# Antibody substitutions against a DUF1573 protein

Our target is a DUF1573 domain-containing protein from Flavobacterium.

Target sequence: MNFAQSGAKIEFLNKDNTIDFGTIFKEKDSGIRFFEFRNTGDLPLIISNVQSTCSCMVFSKPTEPILPGKTGKIEVKYNLTQGTIRKTITVESNAINYDNGKIPLKVKGEVIK

Starting antibody Fv, numbered sequentially along each chain: VH: QVQLVQSGAEVKKPGSSVKVSCKASGGNINDYSISWVRQAPGQGLEWMGWIIAIFGLINYAQKFQGRVIITADESSNTAYMELNSLKSEDTAVYYCAKSRIRYVNDYTLYFDYYFDIWGQGTMVTVSS VL: DIVLTQTPLSLPVSLGDQASISCRSSQSLSSGIFKNNLHWYLQKPGQSPKLLIYKASNRFSGVPDRFSGSGSGTDFTLKISRVEAEDLGVYFCSQISLSFVYTFGAGTKLELK

The two are predicted to dock like this:
């Protein structure tokens, strides 16, 4: 009999791990959105880093472990410039339900003047 | 002022079980993470698992998964470690050790990741 | 599991000598709540271990200032500026992983020549 492995697990509430800005006006949108998640594991969940390949976003993450069954959120502030939004965010964590604890998230939309 | 007082030495036969107690005095067990660490004669320290009693959170070292049971009893302010299916290799001094919980709210928990107080140790001898 | 490698395993000294003990981690201790999360314990003969240094360089209450800790990443050092008889015993380093698993180094025995 194999025992289930204890650990933190992460499940994002955003559909398809995606923030969709839709079509937005640069001067009427804050550029701020949230990835909400739940620790679905049995040990505390740590978000160690949030990053992207561009400098177009600023992130705020929980600095302390999230208890089993509890929720947290990652704030994304996108620096809005006219054009297409299509970016990938990598969340680094101790979650055991993703390879090496790394979760790919997506941000999409269209910014118009 | 906080002390961890452990139960006395035990001599056991292979295949039996042992249950060691660790009573906190001068503090409340719900304020701590309690770890169990053993030391075979002439050997180093080996972590077995921890419990955070206030939330019922438990983590075991993989080597002991399935053989060790760590519990806590809030009413007696005591943590327990039970090791089953004993072998001669389990002959060791068994310590409990505490870490302080620094911060807790509805969503988060932070505790020190070092042991500030250790129990006096409990010798468990497994001989055929 | 993270492996901590201590060197030397035995360190013969004369009283009044400076002593230096190394602990090397198989993985960097550089991220998040585990930054420099390496701790040192002394176990005197016949006694339980006692905390000396936490988080690489912080002396625990009541620990003499002849003990100092340093290091980051993978390489950590404990120094005793002038060894006294009460310092003899076995020194262990320890850490906790992102999976909340503790490991210890094998120990360094500080003993008289």
């Amino acid at each position: 009999m194999n025992f289930a492995q204890s650990g933190a697990k992460i499940e994002f509430l955003n559909k398809d791990n995606t923030i969709d800005f839709g079509t937005i006006f640069k001067e009427k949108d804050s550029g701020i959105r949230f990835f909400e998640f739940r620790n679905t594991g049995d040990l505390p969940l740590i978000i160690s880093n949030v990053q992207s390949t561009c400098s177009c976003m600023v992130f705020s993450k929980p600095t302390e472990p999230i208890l089993p069954g509890k929720t947290g959120k990652i704030e994304v502030k996108y620096n809005l410039t006219q054009g297409t939004i299509r970016k990938t965010i990598t969340v680094e964590s101790n979650a055991i339900n993703y390879d090496n604890g790394k979760i790919p998230l997506k941000v999409k939309g269209e910014v118009i003047k | 002022q906080v002390q961890l007082v452990q139960s006395g030495a035990e001599v056991k036969k292979p295949g039996s079980s042992v249950k060691v107690s660790c009573k906190a005095s001068g503090g409340n067990i719900n304020d701590y993470s309690i770890s169990w660490v053993r030391q075979a004669p002439g050997q180093g320290l080996e972590w077995m698992g921890w419990i955070i009693a206030i939330f019922g959170l438990i983590n075991y070292a993989q080597k002991f998964q399935g053989r060790v049971i760590i519990t806590a009893d809030e009413s007696s302010n005591t943590a327990y470690m039970e090791l089953n299916s004993l072998k001669s290799e389990d002959t060791a001094v068994y310590y409990c050790a505490k870490s302080r919980i620094r911060y807790v709210n509805d969503y988060t928990l932070y505790f020190d990741y070092y042991f500030d107080i250790w129990g006096q140790g409990t010798m468990v001898t497994v001989s055929s | 599991d993270i492996v901590l490698t201590q060197t030397p395993l035995s360190l013969p000294v004369s009283l009044g000598d400076q002593a230096s003990i190394s602990c090397r981690s198989s993985q960097s201790l550089s991220s998040g709540i585990f930054k420099n999360n390496l701790h040192w314990y002394l176990q005197k003969p016949g006694q339980s271990p006692k905390l000396l240094i936490y988080k690489a360089s912080n002396r625990f209450s009541g620990v003499p200032d002849r003990f100092s800790g340093s290091g980051s990443g993978t390489d950590f050092t404990l120094k005793i500026s002038r060894v006294e008889a009460e310092d003899l015993g076995v020194y262990f380093c320890s850490q906790i992983s992102l999976s909340f698993v503790y490991t210890f180094g094998a120990g360094t025995k500080l003993e008289l020549k």

Every structure and outcome we discuss is computed, not measured.

## Heavy Tyr103→Asp/Thr108→Pro

We begin in CDR-H3, where heavy Tyr103 touches target Glu64, and heavy Thr108 touches Glu64 and Pro65. Given these substitutions, the variant is expected to fall short of the baseline, our best design so far.

Asp103 finds no steady partner, Pro108 keeps only Glu64, and heavy Tyr107 loses its backbone hydrogen bond to target Leu67. Charge repulsion or proline's rigidity could be responsible.

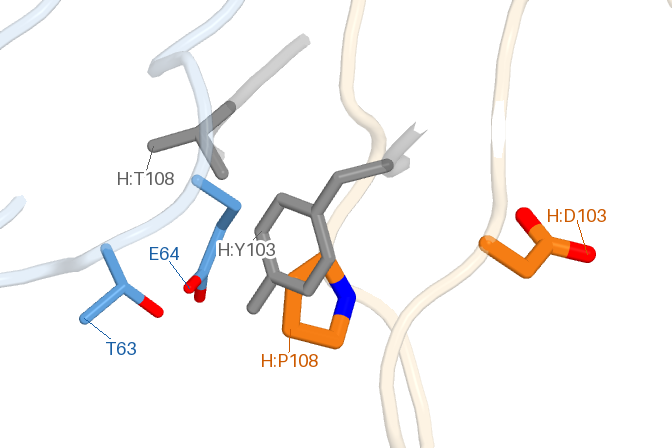
Heavy Tyr103→Asp/Thr108→Pro near target Thr63 and Glu64, with old side chains gray, new ones orange and target residues blue. Here and below, any dashes link polar atoms that lie close in one sampled model; a bond that most other predictions lack is treated as absent in the text.

## Heavy Tyr113→Trp

Heavy Tyr113 only grazes target Pro65. Bearing tryptophan here, the binder is predicted to bind less strongly.

Trp113 makes no lasting contact, heavy Thr108 leaves Pro65, and the backbone bond to target Leu67 disappears. The larger ring probably disturbs the loop.

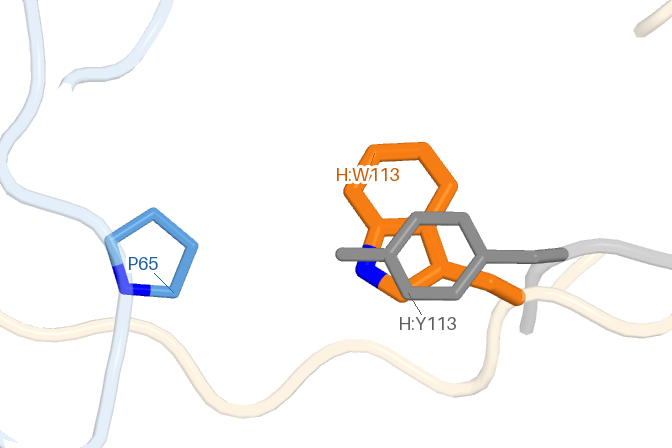
Heavy Tyr113→Trp with target Pro65.

## Heavy Tyr107→Asn

Heavy Tyr107 makes that backbone bond to target Leu67 and rests against Lys70. With asparagine, predicted affinity improves, giving us a new baseline.

Asn107 keeps both interactions and adds a hydrogen bond to the target's Thr71 backbone, while heavy Val104 reaches target Glu64. A small amide seems well suited to this exposed backbone.

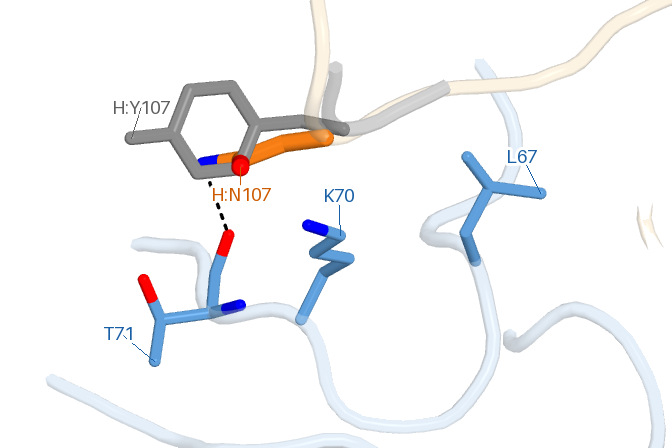
Heavy Tyr107→Asn with target Leu67, Lys70 and Thr71.

## Heavy Tyr103→Leu/Phe111→Leu

Neither heavy Tyr103 nor Phe111 steadily touches the target in this baseline. In the double-leucine variant, the modelled interaction is about as strong, so the baseline stays.

Leu103 brushes target Leu67, and Leu111 has no steady partner. Heavy Thr108 gains target Ile66 while heavy Val104 loses Glu64, perhaps an even trade.

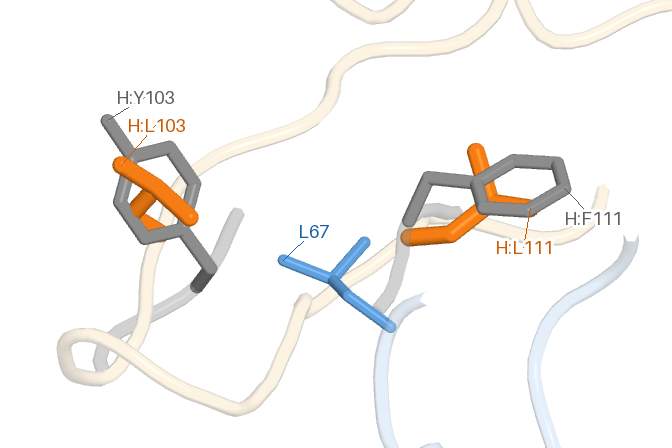
Heavy Tyr103→Leu/Phe111→Leu with target Leu67.

## Heavy Tyr103→Leu/Thr108→Gln

Heavy Tyr103 still lacks a steady partner, and Thr108 lies against target Glu64 and Pro65. Given this pair, the variant is expected to surpass the baseline, and we carry both forward.

Gln108 retains those contacts and hydrogen-bonds to Glu64's backbone. Heavy Phe111 gains target Pro44 and Pro65, though heavy Tyr110 leaves Glu64. Since Leu103 again only brushes Leu67, glutamine's reach is the likelier explanation, though it is not isolated.

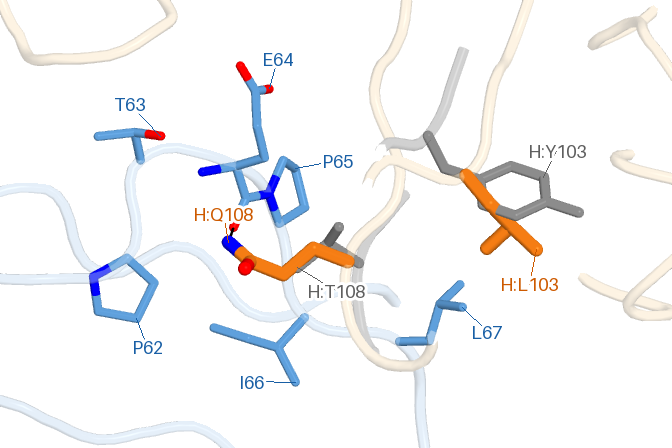
Heavy Tyr103→Leu/Thr108→Gln beside target Pro62 through Leu67.

## Heavy Gln108→Ile

Heavy Gln108 now touches target Pro65 and bonds to Glu64's backbone. Bearing isoleucine instead, the binder is predicted to bind far less strongly.

Ile108 touches only Glu64, and heavy Phe111 loses both target prolines. This branched side chain cannot hydrogen-bond and apparently offers no extra packing in return.

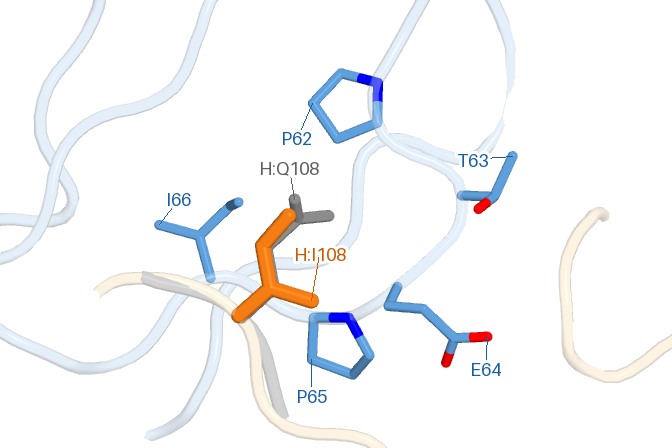
Heavy Gln108→Ile beside target Pro62 through Ile66.

## Heavy Asn107→Asp/Gln108→Tyr

These heavy residues bond to the target backbone, Asn107 at Leu67 and Thr71, and Gln108 at Glu64. With both replaced, predicted affinity diminishes.

Tyr108 spreads over target Pro62, Glu64 and Ile66 without glutamine's bond. Light Phe100 gains target Pro65, while heavy Phe111 loses both prolines. Asp107 keeps Leu67 and Lys70 but drops the Thr71 bond, plausibly because its side chain cannot donate one.

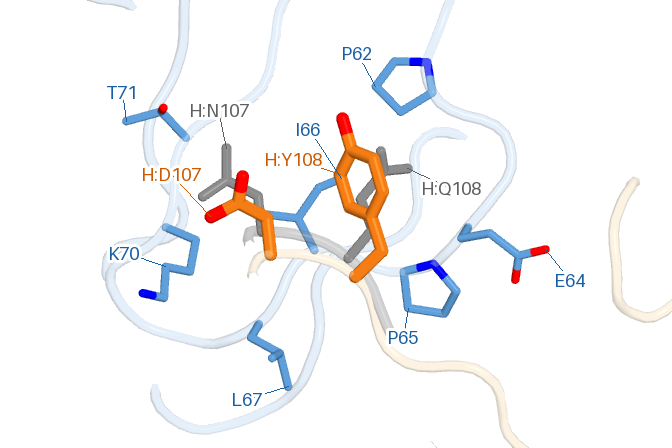
Heavy Asn107→Asp/Gln108→Tyr with target Pro62, Glu64 through Leu67, Lys70 and Thr71.

## Heavy Gln108→Tyr/light Phe100→Trp

Heavy Gln108 meets target Glu64 and Pro65, while light Phe100, in CDR-L3, meets Pro44 and Ile46. In this variant, the computed interaction is strengthened, and it becomes the baseline.

Tyr108 again covers Pro62, Glu64 and Ile66. Trp100 adds target Leu43 and Pro65 and hydrogen-bonds to Pro44's backbone, which phenylalanine's ring cannot do. Heavy Leu109 gains Pro44 as heavy Phe111 loses both prolines. Broader aromatic coverage probably helps, but we cannot divide the credit.

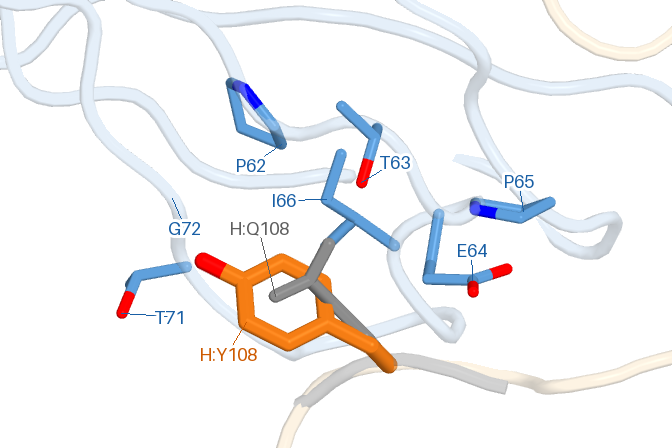
Heavy Gln108→Tyr with target Pro62 through Ile66, Thr71 and Gly72.

## Heavy Trp50→Leu/Phe55→Met

Over in CDR-H2, heavy Trp50 contacts target Leu43, and heavy Phe55 contacts Leu67. Given these substitutions, the variant is expected to trail the baseline.

Met55 keeps Leu67, but Leu50 has no steady contact, and heavy Leu109 loses target Pro44. Heavy Leu57 and Leu103 pick up Leu43 and Leu67 respectively, which apparently cannot replace two aromatic rings.

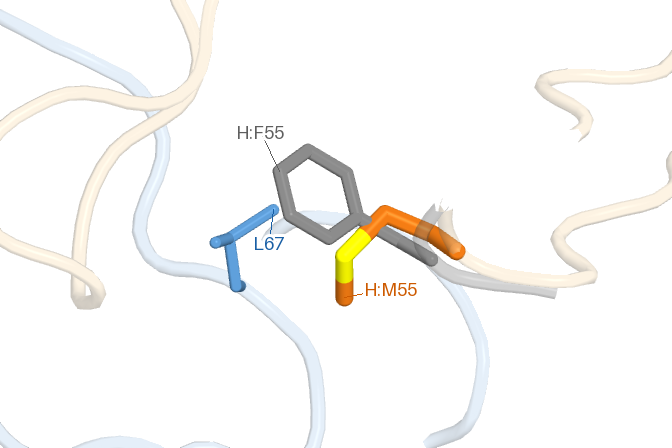
Heavy Phe55→Met with target Leu67.

## Heavy Asn59→Asp/light Ile33→Val

Heavy Asn59 sits against target Leu43, and light Ile33, in CDR-L1, spans Ile46 and Pro65. Bearing both substitutions, the binder is predicted to bind much more weakly.

The whole pose shifts. Asp59 still meets Leu43, but Val33 touches target Thr63 instead of its former partners. Either a charge beside leucine or the shortened hydrophobic side chain might unseat the antibody.

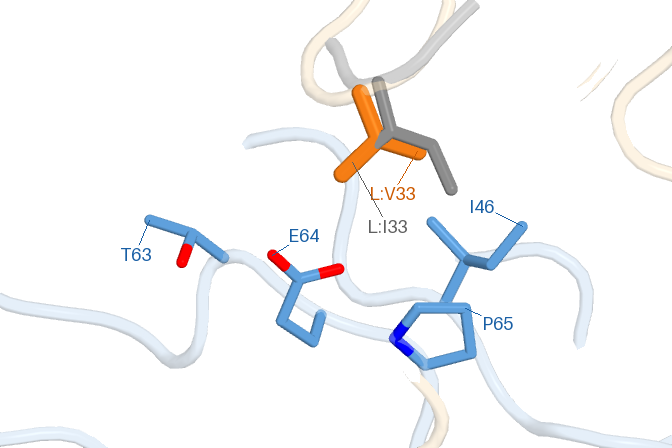
Light Ile33→Val with target Ile46, Thr63, Glu64 and Pro65.

## Heavy Leu109→Asn

Heavy Leu109 bridges target Pro44 and Leu67 and shares a backbone hydrogen bond with Pro65. With asparagine, predicted affinity falls below the baseline's.

Asn109 merely skims target Glu64 and Leu67. Heavy Tyr110 gains Glu64, but heavy Asn107 loses all its contacts. Leucine's nonpolar fit seems to anchor this stretch of loop.

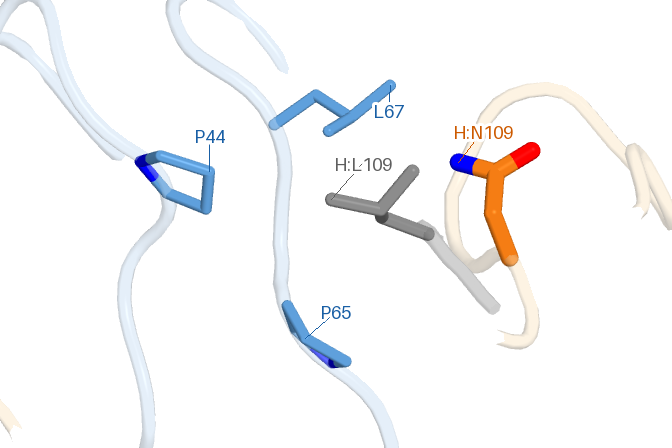
Heavy Leu109→Asn with target Pro44, Pro65 and Leu67.

## Heavy Asn107→His

Heavy Asn107 touches target Lys70 and bonds to the backbones of Leu67 and Thr71. In the histidine variant, the modelled interaction is weakened.

His107 keeps Leu67 and Lys70 but touches Thr71 without bonding, and heavy Leu109 loses target Pro44. Histidine can donate a hydrogen bond, so geometry is probably the obstacle.

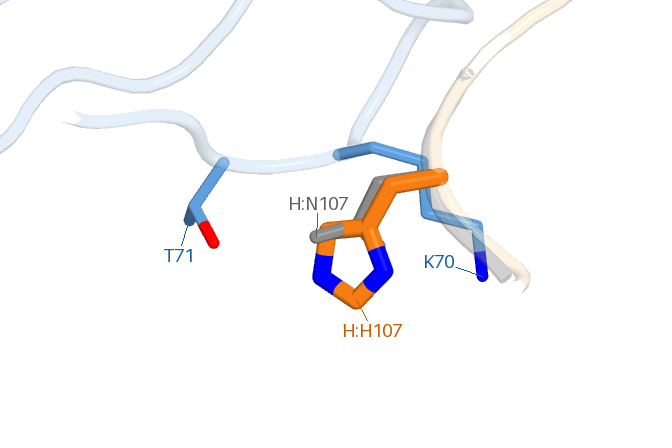
Heavy Asn107→His with target Lys70 and Thr71.

## Heavy Leu57→Met/Leu109→His

Heavy Leu57 lies against target Pro44 and Pro68, while heavy Leu109 holds Pro44, Pro65 and Leu67. Given this pair, the variant is expected to fall short of the baseline.

Met57 adds target Leu43 and heavy Phe111 gains Pro65, but His109 retains only Leu67. Heavy Asn107 loses both hydrogen bonds, and heavy Tyr108 loses target Pro62. The resemblance to Asn109 points toward histidine, without clearing methionine.

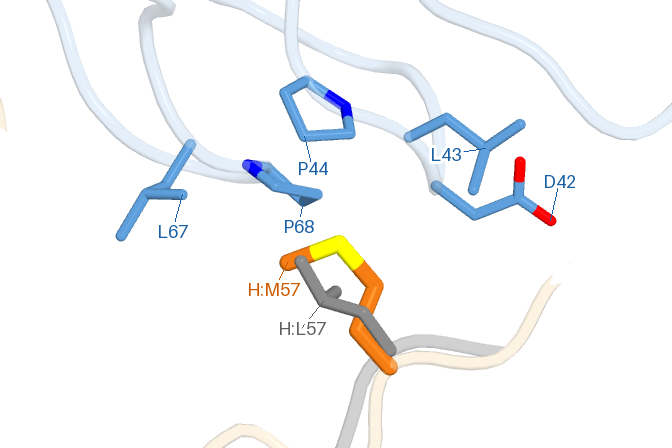
Heavy Leu57→Met with target Asp42, Leu43, Pro44, Leu67 and Pro68.

## Heavy Leu57→Val

Here heavy Leu57, between target Pro44 and Pro68, changes alone. Bearing valine, the binder is predicted to bind less strongly.

Val57 reaches only Pro68, heavy Trp50 loses target Leu43, and heavy Leu109 loses Pro44. Valine looks too short to span the prolines.

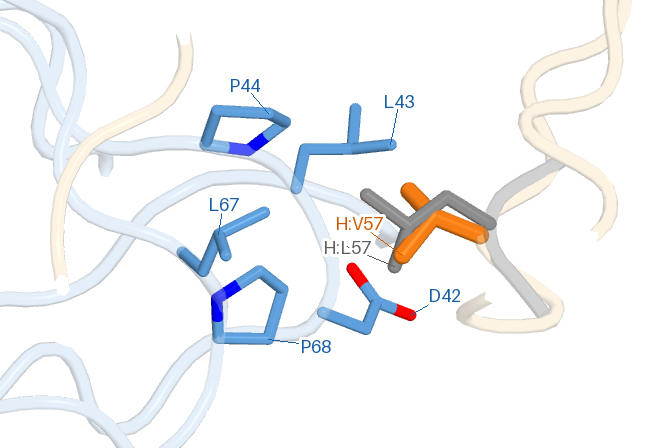
Heavy Leu57→Val with target Asp42, Leu43, Pro44, Leu67 and Pro68.

## Heavy Leu57→Tyr/Asp106→Ser

Heavy Leu57 spans those same prolines, and heavy Asp106 only just reaches target Lys70. With both replaced, predicted affinity drops sharply.

Tyr57 and heavy Leu103 gain target Leu67, Ser106 grazes Leu67 and Lys70, and heavy Asn107 gains a bond to Thr71. Yet heavy Trp50 and Leu109 again lose Leu43 and Pro44. Crowding or the missing negative charge may matter, but the contacts leave the size of the drop unexplained.

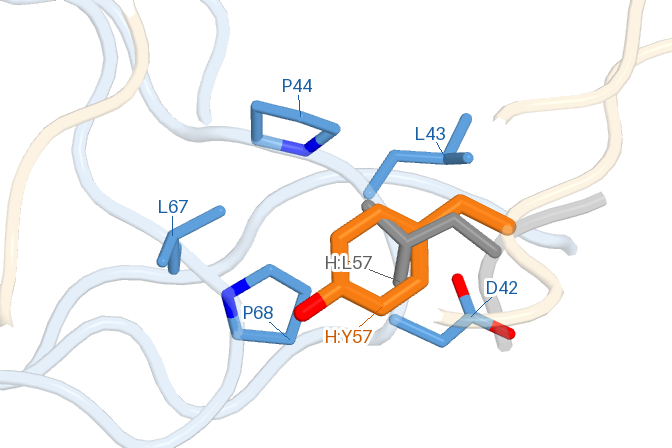
Heavy Leu57→Tyr with target Asp42, Leu43, Pro44, Leu67 and Pro68.

## Heavy Asn59→Val/Leu109→Tyr

Heavy Asn59 touches target Leu43, and heavy Leu109 engages Pro44, Pro65 and Leu67. In this variant, the computed interaction is greatly weakened.

Val59 keeps Leu43, but heavy Trp50 loses it. Tyr109 keeps only Leu67, giving up the backbone bond. The ring may fit leucine's space poorly, though valine could share the blame.

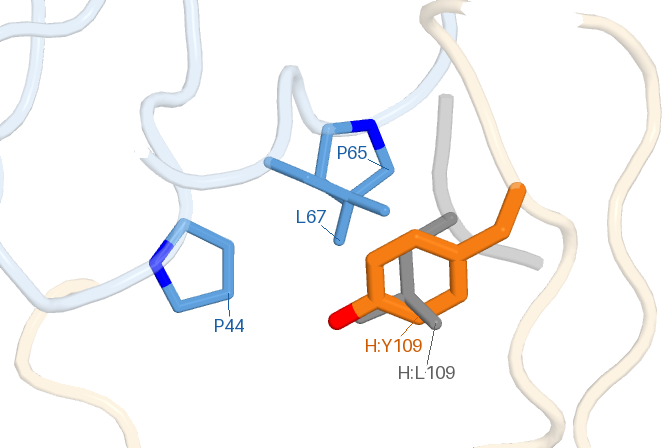
Heavy Leu109→Tyr with target Pro44, Pro65 and Leu67.

## Heavy Tyr108→Pro/light Trp100→Phe

Heavy Tyr108 covers target Pro62, Glu64 and Ile66, while light Trp100 covers Leu43, Pro44, Ile46 and Pro65. Given these substitutions, the variant is expected to fall far below the baseline.

Phe100 keeps just Pro44 and Ile46, without the hydrogen bond. Pro108 touches Glu64 and Leu67, and heavy Asn107 loses every contact. Both Pro108 variants lose the Leu67 backbone bond, suggesting that proline distorts the loop.

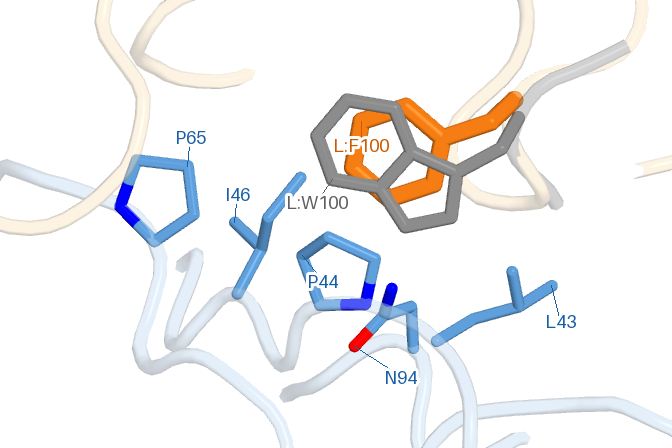
Light Trp100→Phe with target Leu43, Pro44, Ile46, Pro65 and Asn94.

## What this target wants

Our best design carries heavy Tyr103→Leu/Tyr107→Asn/Thr108→Tyr and light Phe100→Trp. It is predicted to bind far better than the starting antibody, with a confidently modelled interface.

Final sequence: VH: QVQLVQSGAEVKKPGSSVKVSCKASGGNINDYSISWVRQAPGQGLEWMGWIIAIFGLINYAQKFQGRVIITADESSNTAYMELNSLKSEDTAVYYCAKSRIRLVNDNYLYFDYYFDIWGQGTMVTVSS VL: DIVLTQTPLSLPVSLGDQASISCRSSQSLSSGIFKNNLHWYLQKPGQSPKLLIYKASNRFSGVPDRFSGSGSGTDFTLKISRVEAEDLGVYFCSQISLSWVYTFGAGTKLELK

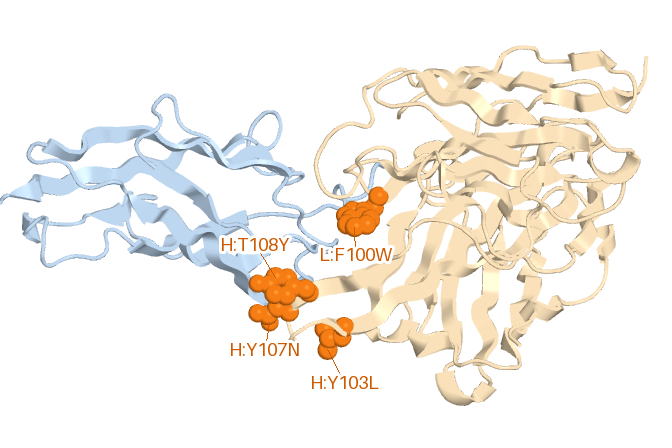
The final complex, with the target pale blue, the binder pale orange and side chains that differ from the start as orange spheres.

The predictions favor hydrophobic coverage of target Leu43, Pro44, Ile46, Pro65 and Leu67, secured by hydrogen bonds to the target's backbone. In CDR-H3, that means a small amide at heavy 107, leucine at 109, and a long side chain at 108, either glutamine or, alongside light Trp100, tyrosine. That tryptophan offers both a broad surface and a hydrogen bond donor.

Around this core, the models favor keeping heavy Trp50, Phe55, Leu57 and Asn59 and light Ile33, although only Leu57 was changed alone. Light Phe34 and Leu98, against target Ile46, and heavy Gln65, against target Phe3, also contribute contacts but remain untested.

The predictions argue against proline or isoleucine at heavy 108, aspartate or histidine at 107, polar or aromatic replacements at 109, shortening at 57, and tryptophan at 113. Above all, they discourage trading the loop's backbone hydrogen bonds or the packing around target Leu43 and Pro44 for scattered new contacts.